The target was a type II toxin-antitoxin system VapC family toxin from Hymenobacter.

Target sequence: MRALLDTNIIIEFWKKNPLMLRHLQVFVPNGFIISAATEAELIVGALNRADLQKIRQDLQLLEVLPLTPAISQLTSDLLVKYTLSHCLSFTDALIAATALHHRLPLFTLNRKDFHYIAGL

Starting minibinder sequence: QPPFFSNLQLLIQLVKEAKQIVGSSKEAKEARKERMKELIEEVVGEENEELEEVFLEIFENLIKEFEENQ

All structures and binding outcomes described here were computed, and none was measured.

## Mutant 1

P3A+E65Y was predicted to bind better than the starting design and became the parent. In the binder's helix 3, Y65 lay against target P29 as the glutamate had, and an aromatic ring may be the better partner for proline's nonpolar ring. P3A, in the N-terminal loop, removed a faint contact with target K16. Elsewhere, binder L11 reached target L21, and binder E50 formed a salt bridge with target R22. Neither mutation was tested alone.

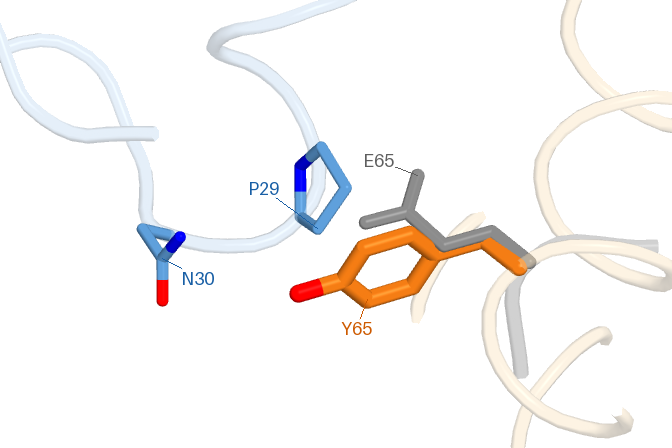
E65Y beside target P29 and N30, with the old side chain gray, the new one orange and target residues blue. The close-ups each come from a single predicted structure, whose polar contacts are dashed; some don't hold up in repeat predictions, and the text doesn't count them.

## Mutant 2

F55Y was predicted to be advantageous and was carried forward. Both rings rested against target L21 from helix 3, so the mutation added a hydroxyl while preserving a nonpolar contact. Binder N7 picked up a contact with target K16, while binder V54 lost one with target P18. These small shifts did not clearly explain the gain.

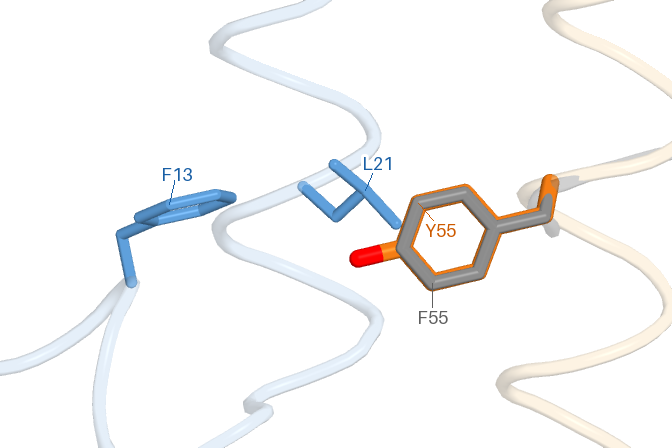
F55Y with target F13 and L21.

## Mutant 3

With N7F+E50D+N61D, the binder was predicted to bind far more weakly, and the parent was kept. In helix 1, F7 still met target F13 and K16. In helix 3, D50 still touched target P18, and D61 retained the hydrogen bond to target Q25. With the same partners throughout, the contacts accounted for little, and the loss could not be assigned to any one mutation.

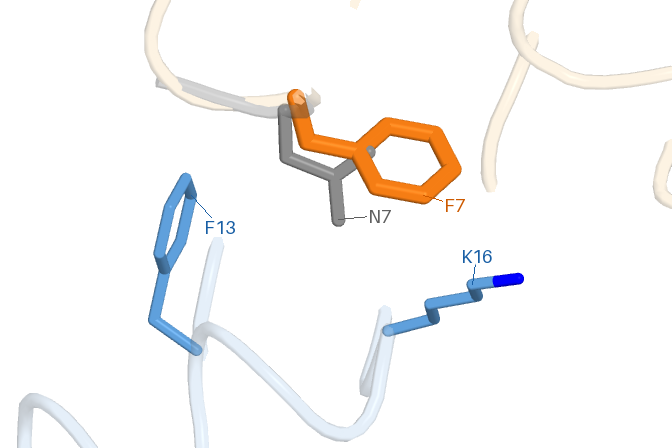
N7F with target F13 and K16.

## Mutant 4

L51A was predicted to be severely damaging and was dropped. The leucine in helix 3 had lain against target K16 and P18, whereas alanine only grazed these residues and target L21. Binder L11 also lost target L21. A new backbone hydrogen bond from binder V43 to target K16, and a contact between binder V54 and target P18, did not compensate. This single mutation suggested that leucine's nonpolar bulk filled space that a methyl group could not.

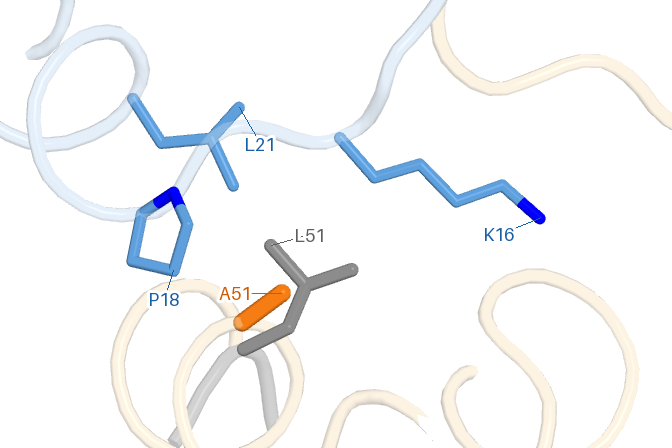
L51A with target K16, P18 and L21.

## Mutant 5

The Q1S+I12V mutant was predicted to bind more tightly and replaced the parent. Binder position 1 had no lasting contact with the target in either form. In helix 1, valine kept isoleucine's contact with target L61 despite being a carbon smaller, and binder F66 came against target P29. The smaller side chain may have let the binder settle more closely, though its effect was not separated from that of Q1S.

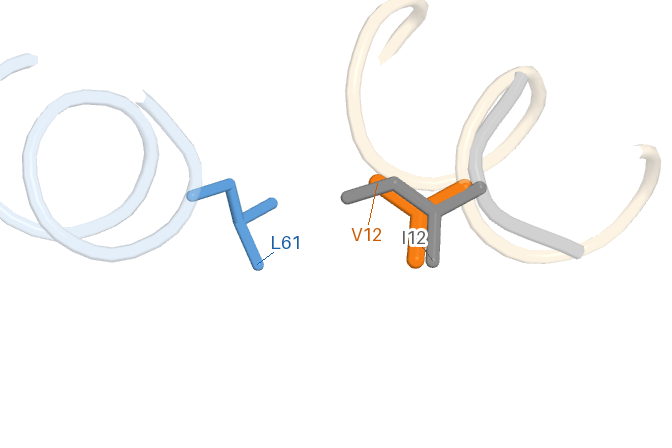
I12V with target L61.

## Mutant 6

L8F+F66Y was predicted to bind much worse and was set aside. The mutant could not be placed reliably on the target, so its contacts were unknown. In the parent, L8 of helix 1 sat among target F13, F32, D58, L61 and L62, while binder F66 touched target P29. A rigid ring may have been too bulky for the largely hydrophobic pocket around position 8, but F66Y could also have contributed.

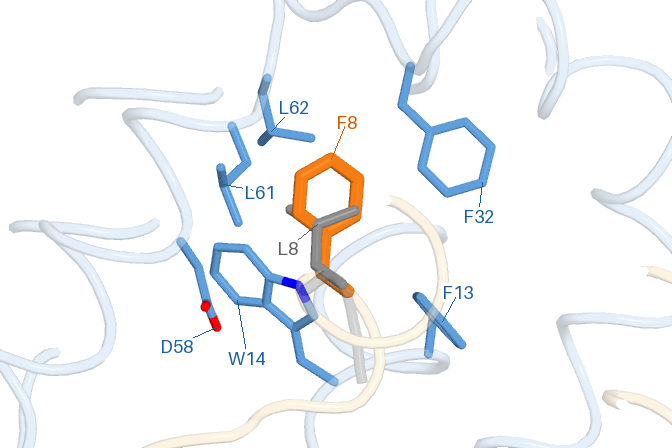
L8F with target F13, W14, F32, D58, L61 and L62.

## Mutant 7

Together, F4D+N7L+L8M were predicted to be advantageous, and all three passed into the new parent. Loop position 4 made no consistent target contact before or after. L7 kept asparagine's partners, target F13 and K16, offering a nonpolar surface to the ring and to the lysine's carbon chain. M8 occupied the same pocket as leucine, where its flexibility may have improved the fit. Binder L51 also gained target L21. The benefit could be credited only to the combination.

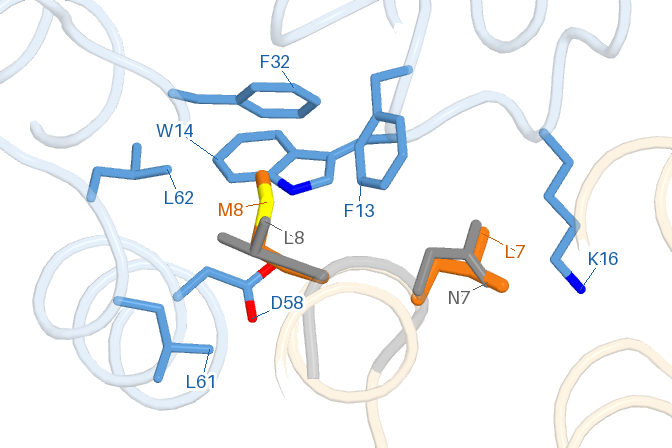
L8M and N7L with target F13, W14, K16, F32, D58, L61 and L62.

## Mutant 8

Binding was predicted to be far worse for S6F+L11Y, which was rejected. No dependable bound arrangement emerged. The parent's loop residue S6 had hydrogen-bonded to target D58, which a phenylalanine side chain cannot do. Binder L11, in helix 1, had nestled among target F13, L21, V28 and F32, a hydrophobic patch that tyrosine might crowd. Either change could have been responsible.

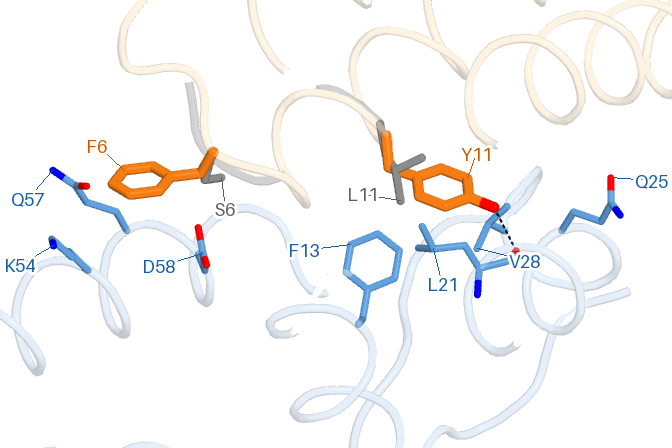
L11Y and S6F with target residues including F13, L21, V28 and D58.

## Mutant 9

L51M+L62F was predicted to be highly damaging, leaving the parent unchanged. Binder M51 held on to target K16 and P18 but lacked leucine's contact with target L21. Further along helix 3, F62 met target V28 and P29, as leucine had. Both replacements were hydrophobic, so shape probably mattered at one or both sites.

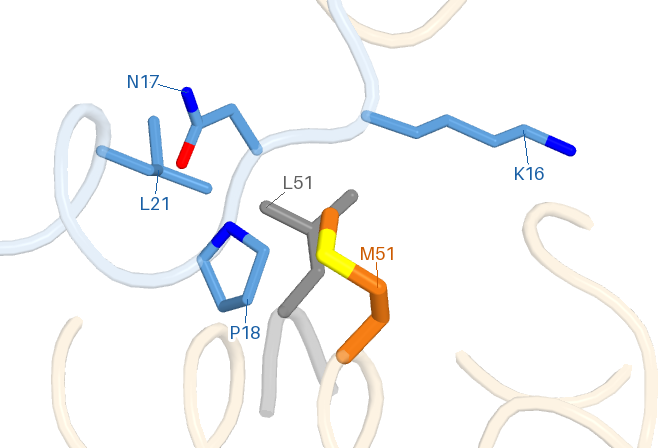
L51M with target K16, N17, P18 and L21.

## Mutant 10

L51F+Y55K was predicted to bind much more weakly and went no further. Its position on the target was uncertain. In the parent, binder L51 had touched target K16, P18 and L21, with binder Y55 also covering L21. A bulky ring at 51 or a charge at 55 could plausibly have disturbed this nonpolar packing.

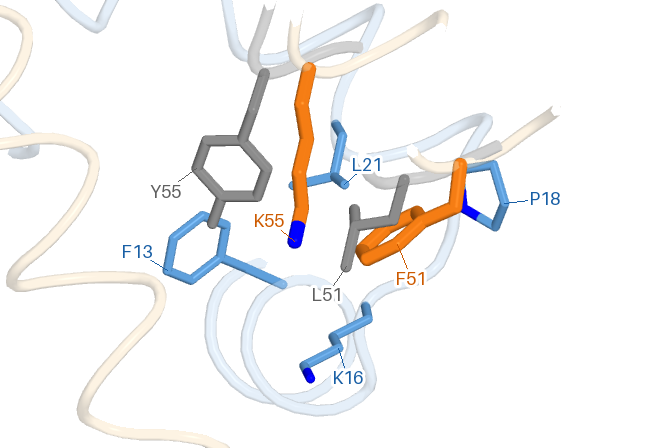
L51F and Y55K with target F13, K16, P18 and L21.

## Mutant 11

K29R+V54A+I58V was predicted to be tolerated, with binding about the same, and the parent stayed. Binder position 29, in helix 2, did not engage the target with either side chain. In helix 3, A54 kept target L21 and R22 and added P18, while V58 kept target L21 and Q25. Binder L51 lost target L21. Smaller nonpolar residues thus appeared sufficient at 54 and 58, at least in this combination.

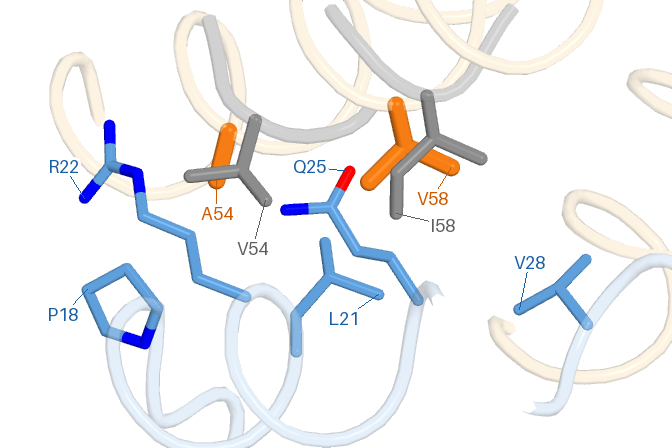
V54A and I58V with target P18, L21, R22, Q25 and V28.

## Mutant 12

For M8K+Q9R+L62Q, the prediction was far weaker binding, and the mutant was discarded. It yielded no trustworthy model of the complex. Lysine would have brought a charge into the mostly hydrophobic pocket that held binder M8. Binder Q9 had touched target L61, and binder L62 had covered target V28 and P29. Added charge or polarity against these nonpolar surfaces was a likely cause, though no mutation was isolated.

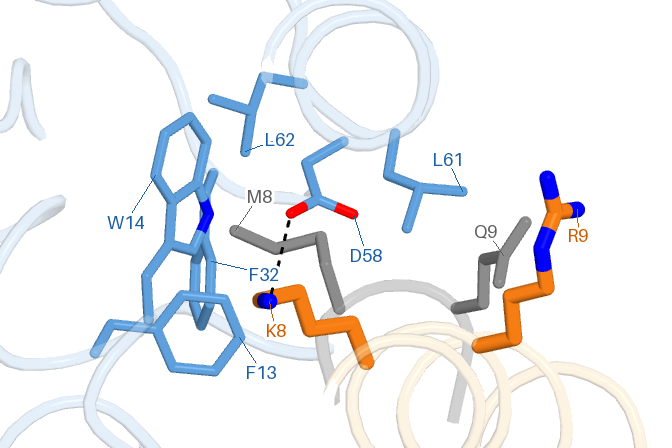
M8K and Q9R with target F13, W14, F32, D58, L61 and L62.

## Mutant 13

I58V alone was predicted to leave binding essentially unchanged and was not adopted. Valine contacted target L21 and Q25 just as isoleucine did. In agreement with mutant 11, the extra carbon seemed to contribute little.

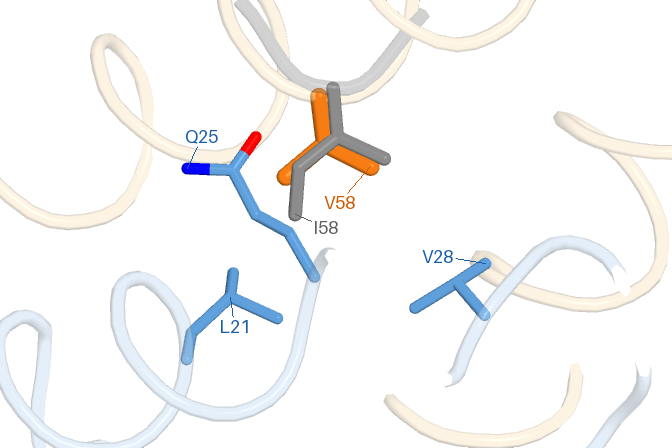
I58V with target L21, Q25 and V28.

## Mutant 14

N61R was predicted to bind worse, so the parent kept its asparagine. Arginine preserved the hydrogen bond to target Q25 and also lay against that residue, so the added contact brought no predicted benefit. The contacts did not explain the decline. A short, neutral amide may suit this site better than a charged group, which would also fit N61D in mutant 3.

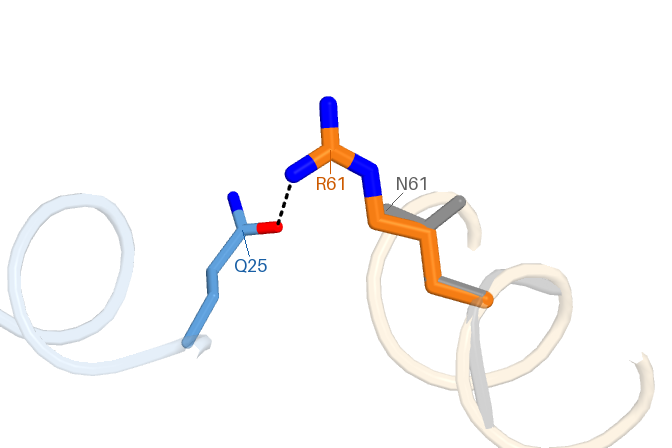
N61R with target Q25.

## Mutant 15

M8W+L51D was predicted to be very damaging and was not retained. How it would sit on the target remained unresolved. Tryptophan may have overfilled the pocket lined by target F13, F32 and L62. Aspartate replaced the leucine that had covered target K16, P18 and L21 with a short, charged side chain. Either could have disrupted the interface.

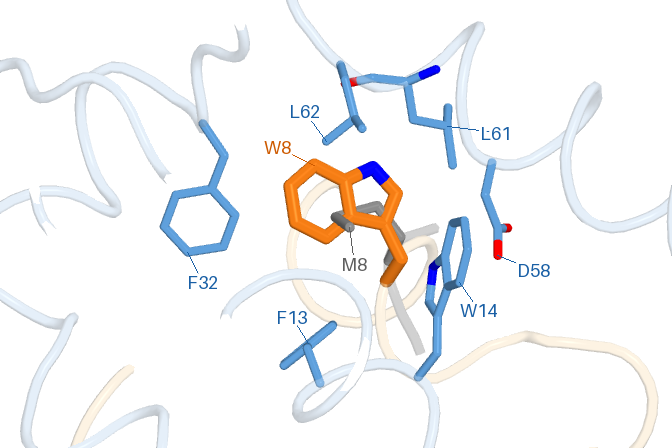
M8W with target F13, W14, F32, D58, L61 and L62.

## Mutant 16

M8Q+V54A was predicted to bind far worse than the parent, which again stood. Binder Q8 still reached target F13, L61 and L62 but lost F32 and D58. A54 kept target L21 and R22, while binder L51 lost target L21. Because V54A and that same L51 loss had been tolerated in mutant 11, M8Q was the likelier cause. Glutamine is close to methionine in size, suggesting that the pocket needed nonpolar character as well as fit.

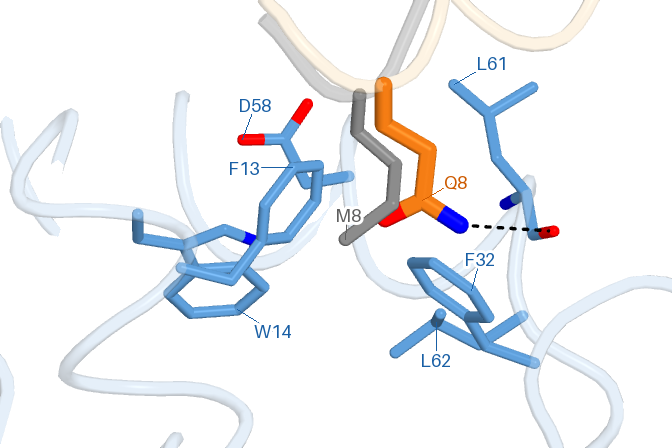
M8Q with target F13, W14, F32, D58, L61 and L62.

## Mutant 17

Much weaker binding was predicted for Q9E+E50D+L62K, and it was abandoned. The complex could not be modelled with confidence. The mutations put charges where binder Q9 had met target L61 and where binder L62 had met target V28 and P29, and shortened the acidic side chain beside target P18. Lysine seemed a poor match for the valine and proline surface, but E50D had also appeared in mutant 3, so the cause remained open.

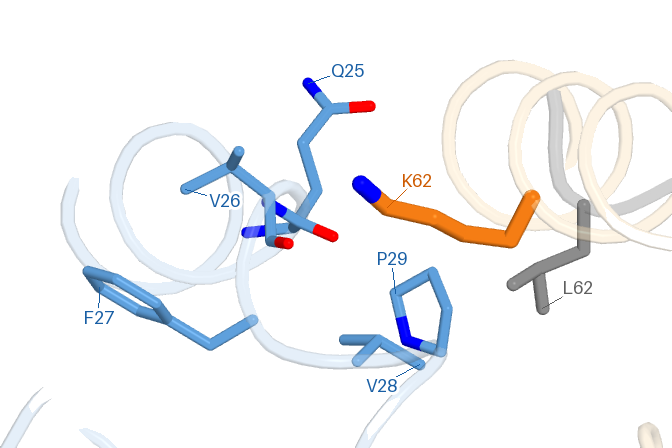
L62K with target Q25, V26, F27, V28 and P29, with the mutant overlaid on the parent's pose.

## Mutant 18

S6A+V54M+E57A was predicted to bind far more weakly and was not taken forward. The alanines removed binder S6's hydrogen bond to target D58 and binder E57's salt bridge with target R22. M54 added target P18 to its contacts with L21 and R22, and binder F5 reached target K54. However, binder L11 and L51 both lost target L21, and binder N61 lost its hydrogen bond to target Q25. The missing polar links, crowding by methionine, or both may have unsettled the interface.

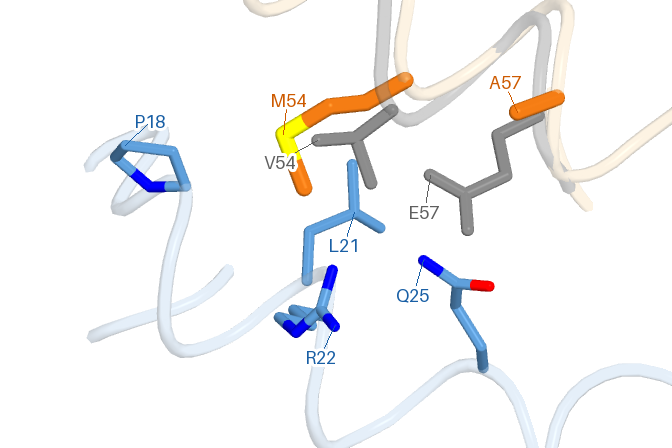
V54M and E57A with target P18, L21, R22 and Q25.

## The final design and what the target favored

The best design was mutant 7, carrying Q1S+P3A+F4D+N7L+L8M+I12V+F55Y+E65Y relative to the start. It was predicted to bind far better than the starting design, with a confidently modelled interface.

Final sequence: SPADFSLMQLLVQLVKEAKQIVGSSKEAKEARKERMKELIEEVVGEENEELEEVYLEIFENLIKYFEENQ

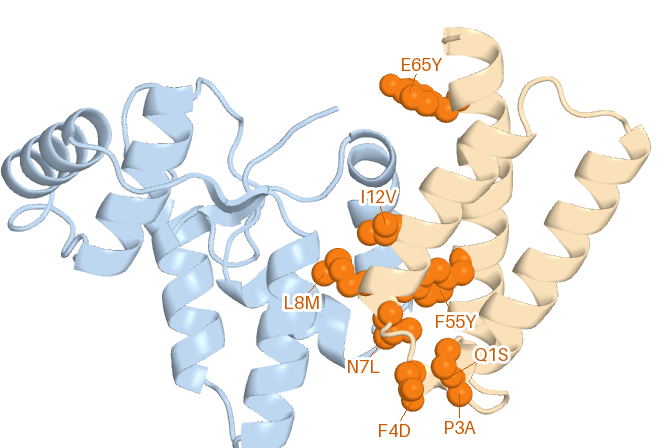
The final complex, with the target pale blue, the binder pale orange and side chains that differ from the start as orange spheres.

The predictions favored medium-sized nonpolar side chains along binder helix 1. M8 filled the pocket formed by target F13, F32, D58, L61 and L62, and L11 spanned target F13, L21, V28 and F32. Around them, L7 covered target F13 and K16, V12 met target L61, and V15 met target V28. Mutants with aromatic, polar or charged residues at 8, or tyrosine at 11, all fared much worse, although each carried other mutations.

On helix 3, the clearest preference was for leucine at 51, against target K16, P18 and L21. Alanine alone was predicted to be severely damaging there, and no combination that replaced this leucine held up. The same was true of combinations replacing binder L62, beside target V28 and P29. Tyrosine was favored at 55, against target L21, and was part of a favorable pair at 65, against target P29. Position 58 accepted isoleucine or valine, and 54 appeared to accept valine or alanine.

The predictions also favored keeping the polar links: binder S6 to target D58, binder E57 to target R22, and binder N61 to target Q25. Only position 61 was tested alone, and there asparagine was preferred to arginine. Overall, the predictions argued against removing these links, hollowing out position 51, or putting charges or large rings in place of the leucines and methionine at 8, 11, 51 and 62.